# Designing a minibinder for a polymer-forming cytoskeletal protein

The target is a polymer-forming cytoskeletal protein from Paenibacillaceae.

Target sequence: MRRKNKQPAGTRYTLIGLGTSAQGKLECEANLRIEGHFQGEIECAGQVVIGETGEAKSSIRGAEIIVAGHVIGDIVSEGKLTITGSGQVDGNVNVTKLVIVEGGLLNGSSHMEREAAVQAFSKNKDKDMEKGSDKQADKSPVKKQTPRPEAG

Starting binder: QRANFSIIIIQLRVEPPDNLPGLLRVYFRFKFSDGTYVDMEFFVPRNEEGTLEFTAENFDRILEEGAEMELRARKKQ

All structures and effects on binding described here are computed, not measured.

## Mutant 1

Problem: Binder Phe54 hydrogen-bonds to the backbone of target Leu98 and packs against Leu98 and Ile100. What does Phe54→Met do?

Solution: The edit is predicted to be harmless, and the starting design remains the current lead. Met54 keeps the backbone bond without the packing, suggesting that the ring is dispensable.

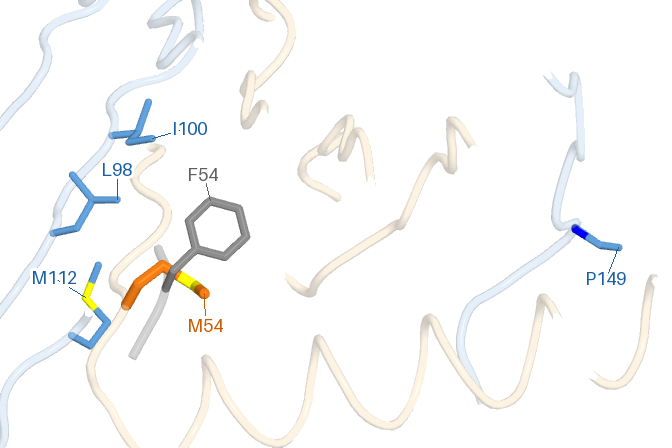
Phe54→Met, with the old side chain gray, the new one orange, and target residues including Leu98 and Ile100 blue. Here and below, any dashes link polar atoms that lie close in one sampled model; the description keeps to bonds found in a majority of the models.

## Mutant 2

Problem: Binder Thr55 rests on target Lys97, Glu57 grazes Arg114, Phe59 covers Ser110 and Met112, and Phe43 has no lasting contact. How do Phe43→Tyr, Thr55→Asp, Glu57→Asp and Phe59→His fare together?

Solution: The mutant ranks higher and becomes the current lead. Asp57 forms a salt bridge with target Arg114, and His59 adds a hydrogen bond to Ser110 while retaining the packing. Asp55 leaves Lys97. The new polar contacts plausibly help, though no edit is isolated.

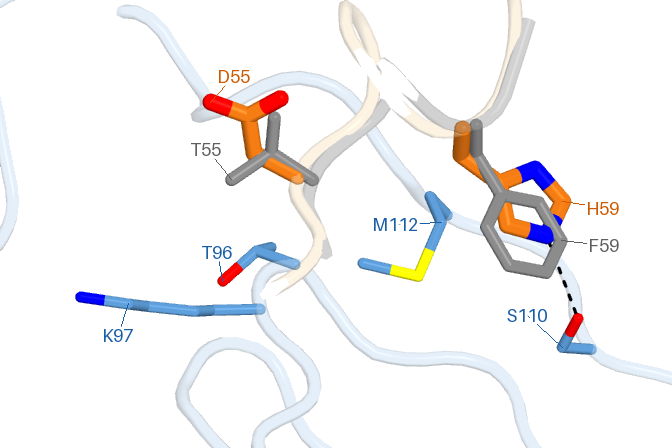
Phe59→His and Thr55→Asp beside target Thr96, Lys97, Ser110 and Met112.

## Mutant 3

Problem: Glu41, in the binder's third strand, makes no consistent target contact. Does Glu41→Ala matter?

Solution: Predicted affinity hardly moves, and the edit is dropped. Ala41 only brushes target Pro141.

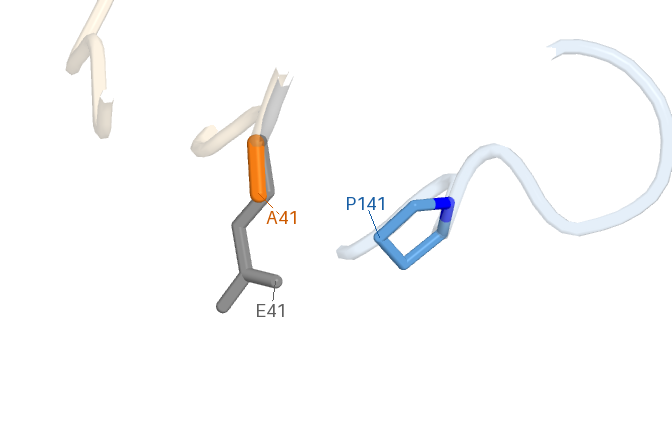
Glu41→Ala near target Pro141.

## Mutant 4

Problem: Binder Leu24 and Gly50 contact target Glu102, Asp55 skims Thr96 and Met112, and Asp57 pairs with Arg114. What follows from Leu24→Glu, Gly50→Thr, Asp55→Ala and Asp57→Tyr?

Solution: The calculation strongly disfavors the set, which is discarded. No reliable pose emerges, so explanations are tentative: Glu24 could repel target Glu102, and Tyr57 cannot form a salt bridge.

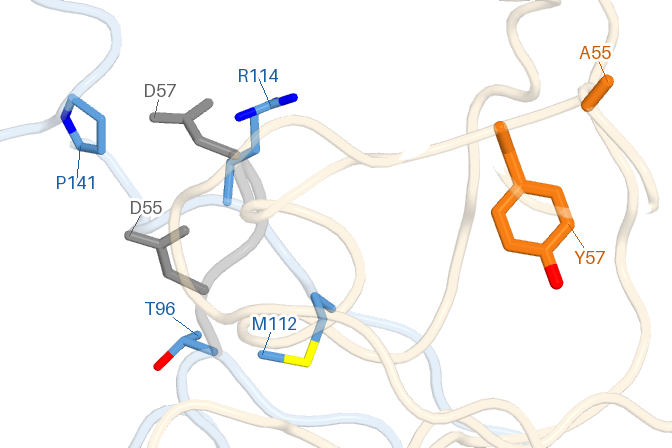
Asp57→Tyr and Asp55→Ala overlaid on the current lead's pose, near target Thr96, Met112 and Arg114.

## Mutant 5

Problem: Binder Gln11 lies against target Leu105 and hydrogen-bonds to Asn107. What is the effect of Gln11→Met?

Solution: The ranking is about level, so Gln11 stays. Methionine preserves the packing but not the hydrogen bond, which may therefore contribute little.

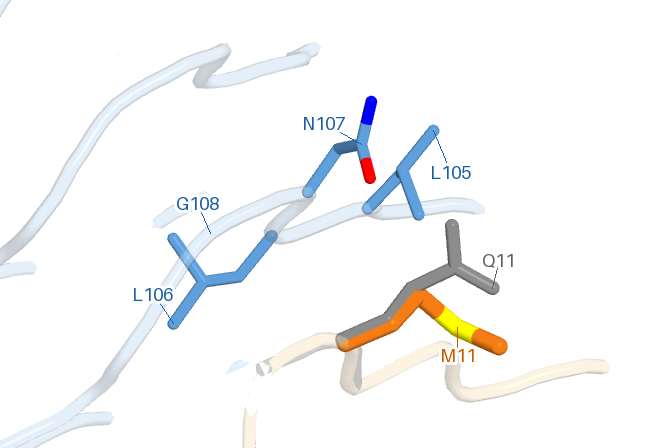
Gln11→Met beside target Leu105 and Asn107.

## Mutant 6

Problem: Leu12, in the binder's first strand, touches target Ile100 and pairs with the backbone of Leu106. How does Leu12→Ile compare?

Solution: This is expected to be a stronger binder and becomes the current lead. Ile12 keeps both contacts and also packs against Leu106. Its β-branched shape, generally well suited to strands, may steady the pairing.

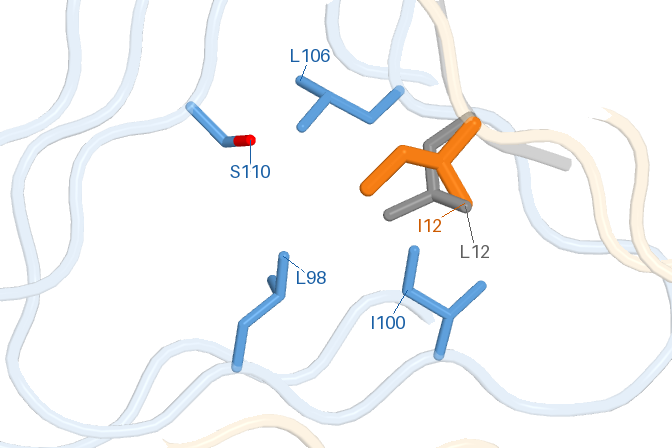
Leu12→Ile among target Leu98, Ile100, Leu106 and Ser110.

## Mutant 7

Problem: Binder Arg46 and Glu53 form salt bridges with target Glu102 and Lys97, Ile9 bonds to the Ser110 backbone, and Lys31 has no regular partner. What do Ile9→Val, Lys31→Arg, Arg46→Lys and Glu53→Gln do?

Solution: Predicted affinity falls, and the current lead stands. Val9 and Lys46 preserve their contacts. Neutral Gln53 still touches target Val99 but loses the Lys97 bridge, one possible cause.

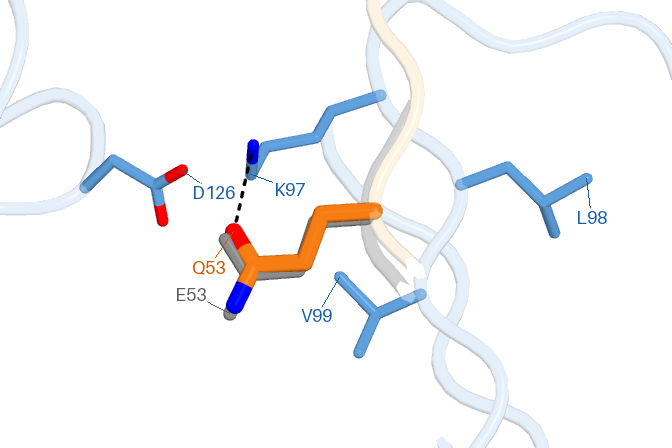
Glu53→Gln beside target Lys97, Leu98 and Val99.

## Mutant 8

Problem: Glu49, in a binder loop, just reaches target Val101. What about Glu49→Asp?

Solution: The calculation is indifferent, and Glu49 remains. The shorter acid keeps the same charge and marginal contact.

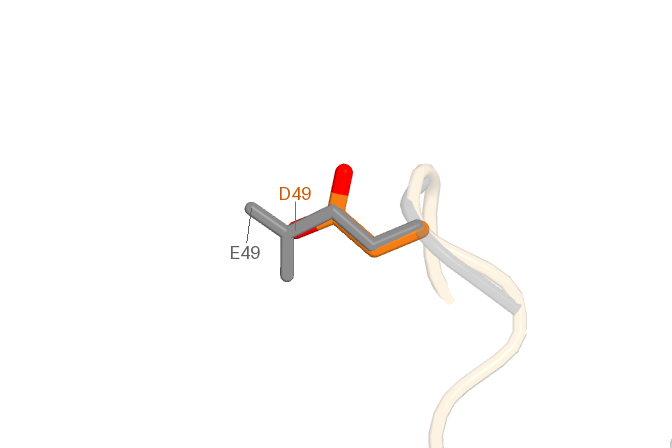
Glu49→Asp, with no target residue near enough to draw.

## Mutant 9

Problem: Binder Ile10, Gln11 and Ile12 run along target residues 105–108, while Ala56 meets Met112 and Arg114. How do Ile10→His, Gln11→Thr, Ile12→Glu and Ala56→His perform?

Solution: The mutant ranks far lower and is rejected. Its placement is uncertain, but burying a charged Glu12 against target Ile100 and Leu106 would probably be costly.

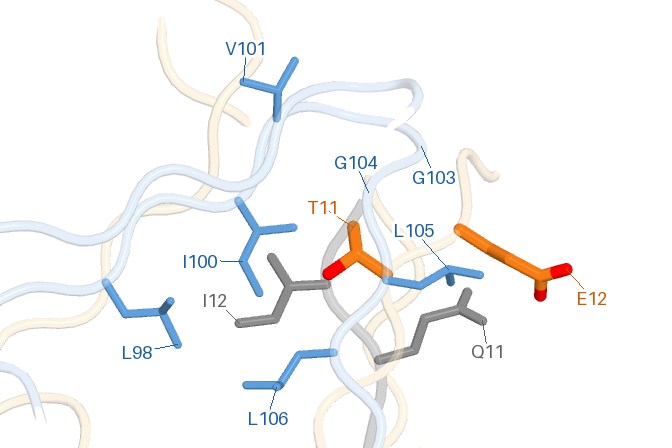
Gln11→Thr and Ile12→Glu with target Ile100, Leu105 and Leu106.

## Mutant 10

Problem: Binder loop residue Asn4 has no persistent target contact. Does Asn4→Asp change anything?

Solution: The edit is predicted to be neutral and is not kept. The added charge finds no steady partner.

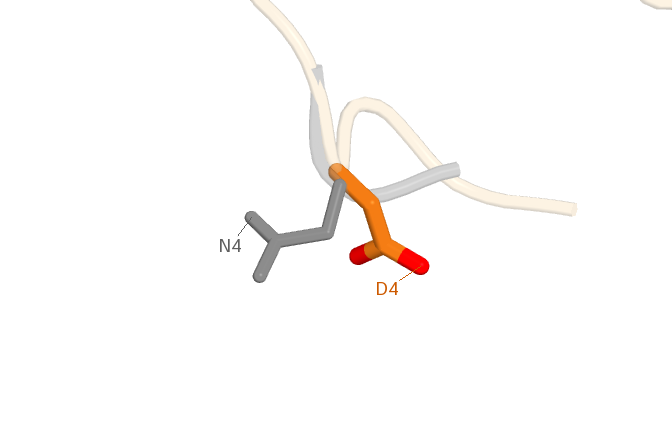
Asn4→Asp, with no target residue within drawing range.

## Mutant 11

Problem: Binder Pro17 and Leu24 lean on target Glu102, Leu52 bonds to the Ile100 backbone, and Asp55 grazes Thr96 and Met112. What comes of Pro17→Ala, Leu24→Phe, Leu52→Tyr and Asp55→Tyr?

Solution: Together they are predicted to be harmful, so none is retained. Tyr52 keeps the backbone bond and Tyr55 reaches target Lys97, but Ala17 and Phe24 largely release Glu102. Binder Pro16 picks up that contact, leaving the cause unclear.

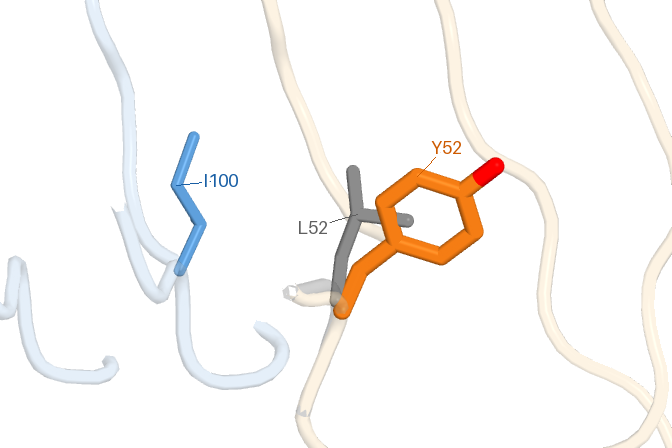
Leu52→Tyr next to target Ile100.

## Mutant 12

Problem: Binder Ile10 pairs with target Gly108, Ile12 touches Ile100 and Leu106, Glu53 bridges to Lys97, and His59 meets Ser110 and Met112. Where do Ile10→Gln, Ile12→Met, Glu53→Trp and His59→Glu take the design?

Solution: Predicted affinity falls sharply, leaving the current lead in place. Gln10 gains a hydrogen bond to target Ser109 and Met12 reaches Leu98, but Trp53 forfeits the salt bridge and Glu59 stops packing against Ser110. These mixed changes do not readily explain so large a drop.

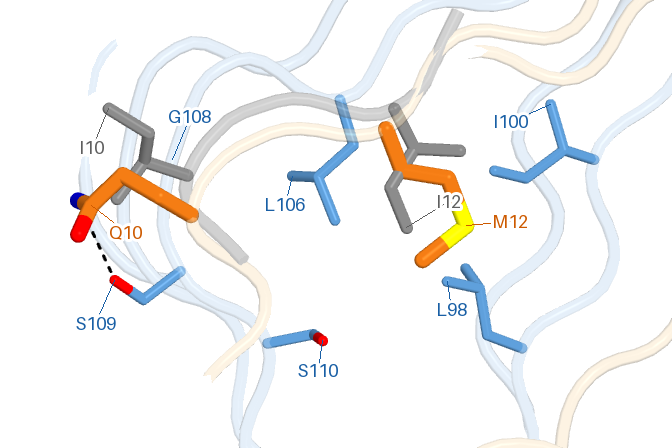
Ile12→Met and Ile10→Gln with target Leu98, Ile100, Leu106 and Ser109.

## Mutant 13

Problem: Binder Arg46, Glu53 and Asp57 bridge to target Glu102, Lys97 and Arg114, while Thr51 touches Val99 and Val101. What happens with Arg46→Met, Thr51→Tyr, Glu53→Pro and Asp57→Asn?

Solution: A much weaker binder is expected, and the edits are dropped. Those salt bridges vanish, as do the backbone bonds from binder Gly50 and Leu52. Proline lacks an amide hydrogen and may distort this strand.

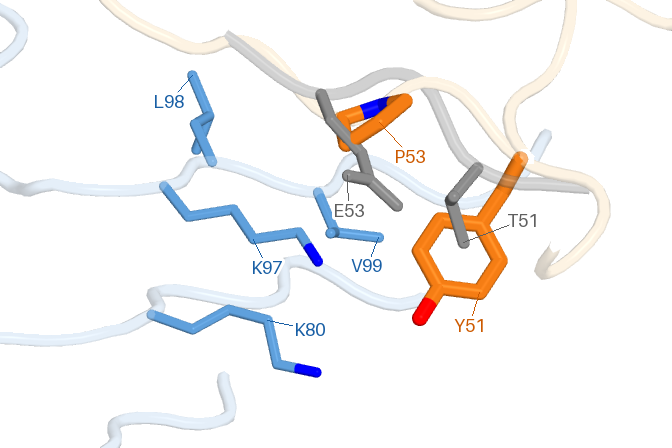
Thr51→Tyr and Glu53→Pro near target Lys97, Leu98 and Val99.

## Mutant 14

Problem: Binder Pro17 touches target Glu102, Glu53 pairs with Lys97, Asp55 skims Thr96, and Ala56 sits against Met112 and Arg114. How do Pro17→Lys, Glu53→Ile, Asp55→Asn and Ala56→Asp rank?

Solution: They rank far lower, so the current lead holds. Asp56 gains a bridge to target Arg114 but leaves Met112, Lys17 leaves Glu102, and Ile53 offers only packing. Losing the Lys97 bridge or crowding acids on the binder's helix may contribute.

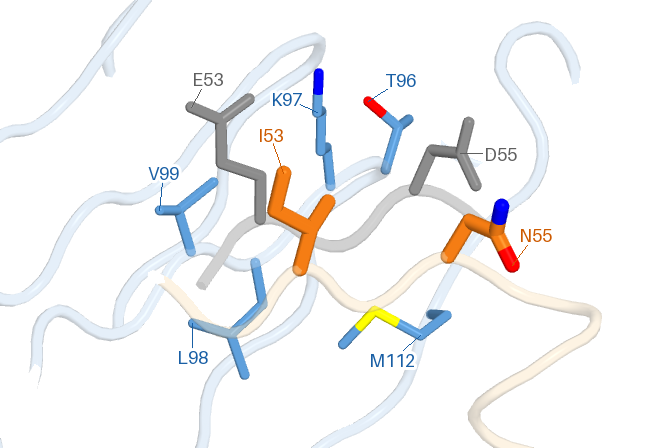
Glu53→Ile and Asp55→Asn beside target Thr96, Lys97, Val99 and Met112.

## Mutant 15

Problem: Binder Ile12 packs against target Ile100 and Leu106, Pro17 and Gly50 contact Glu102, and Leu23 lacks a steady partner. What results from Ile12→Thr, Pro17→Ala, Leu23→Tyr and Gly50→Asn?

Solution: The calculation favors this mutant, making it the current lead. Thr12, still β-branched, loses the Leu106 packing, and Ala17 leaves Glu102. Thr12 and Asn50 keep their backbone bonds. As the pose shifts, binder Val14 meets target Val101 and Pro16 meets Glu102, which may help, but no single edit can be credited.

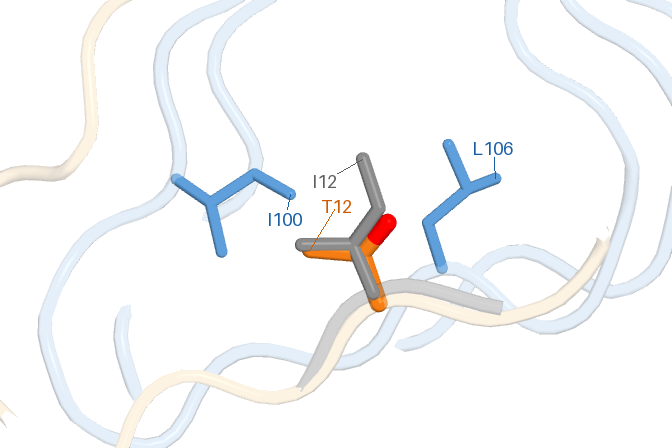
Ile12→Thr beside target Ile100 and Leu106.

## Mutant 16

Problem: Binder Leu52 pairs with target Ile100, Glu53 now touches only Val99, Ala56 rests on Arg114, and Leu20 has no stable contact. What do Leu20→Glu, Leu52→Phe, Glu53→Pro and Ala56→Leu bring?

Solution: The combination is predicted to be very harmful and is set aside. Leu56 reaches target Met112, but binder Asp57 and Asp60 lose their bridges to Arg114. The bulkier leucine may displace the helix, and Pro53 may strain the strand.

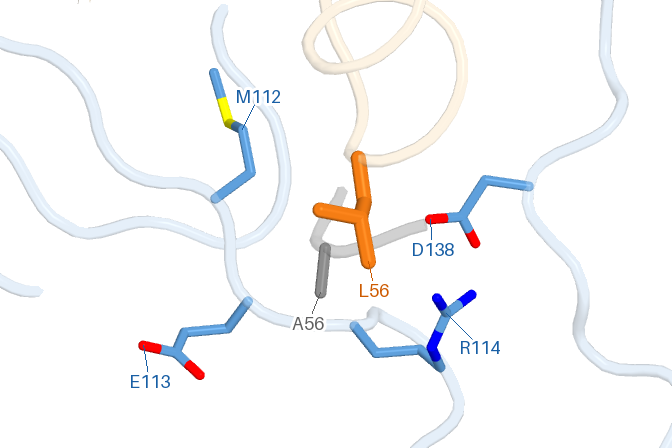
Ala56→Leu near target Met112, Glu113 and Arg114.

## Mutant 17

Problem: Binder Phe54 now packs against target Leu98 and Met112. What does Phe54→Met do in this setting?

Solution: Predicted affinity is essentially unchanged, and Phe54 stays. Met54 loses target Met112 but keeps its packing and backbone bond with Leu98, which apparently suffice.

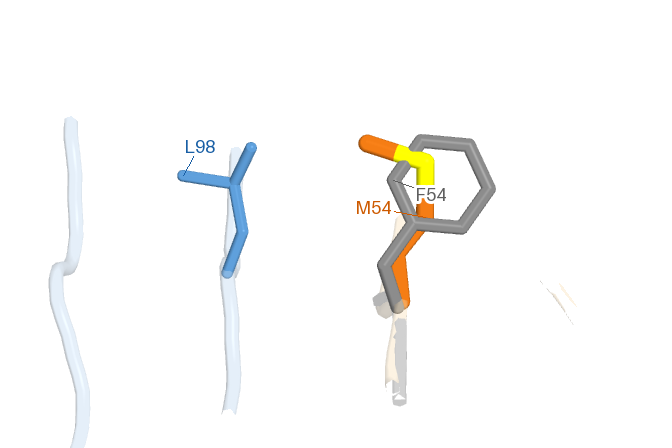
Phe54→Met against target Leu98.

## What the target wants

Mutant 15 is the best design overall. It builds on mutants 2 and 6 and ranks far above the start, with a confidently predicted interface.

Final binder: QRANFSIIIIQTRVEPADNLPGYLRVYFRFKFSDGTYVDMEFYVPRNEENTLEFDADNHDRILEEGAEMELRARKKQ

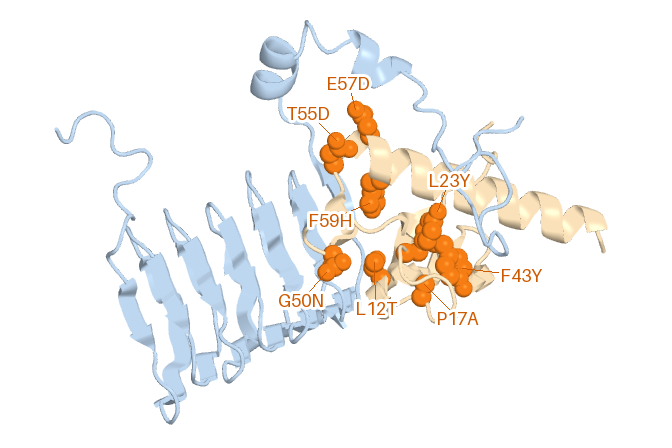
The final complex, with the target pale blue, the binder pale orange, and side chains that differ from the start as orange spheres.

The predictions favor backbone pairing through two binder strands: residues 10–14 along target 103–108, and residues 50–54 along target 98–102. Binder position 12 does best with an uncharged, β-branched side chain against target Ile100, while position 11 accepts Gln or Met and position 54 accepts Phe or Met.

Around these strands, the favored binder has a positive residue at 46 facing target Glu102, Asp57 and Asp60 facing Arg114, His59 bonding to Ser110, and a small Ala56. Glu53 also looks worth keeping: every mutant replacing it ranks lower, although its Lys97 bridge is absent from the final model.

The predictions argue against proline at binder position 53, acids at 12 or 24, larger residues at 56, and removing the charge at 57. These cautions all come from combined edits, so each remains an inference.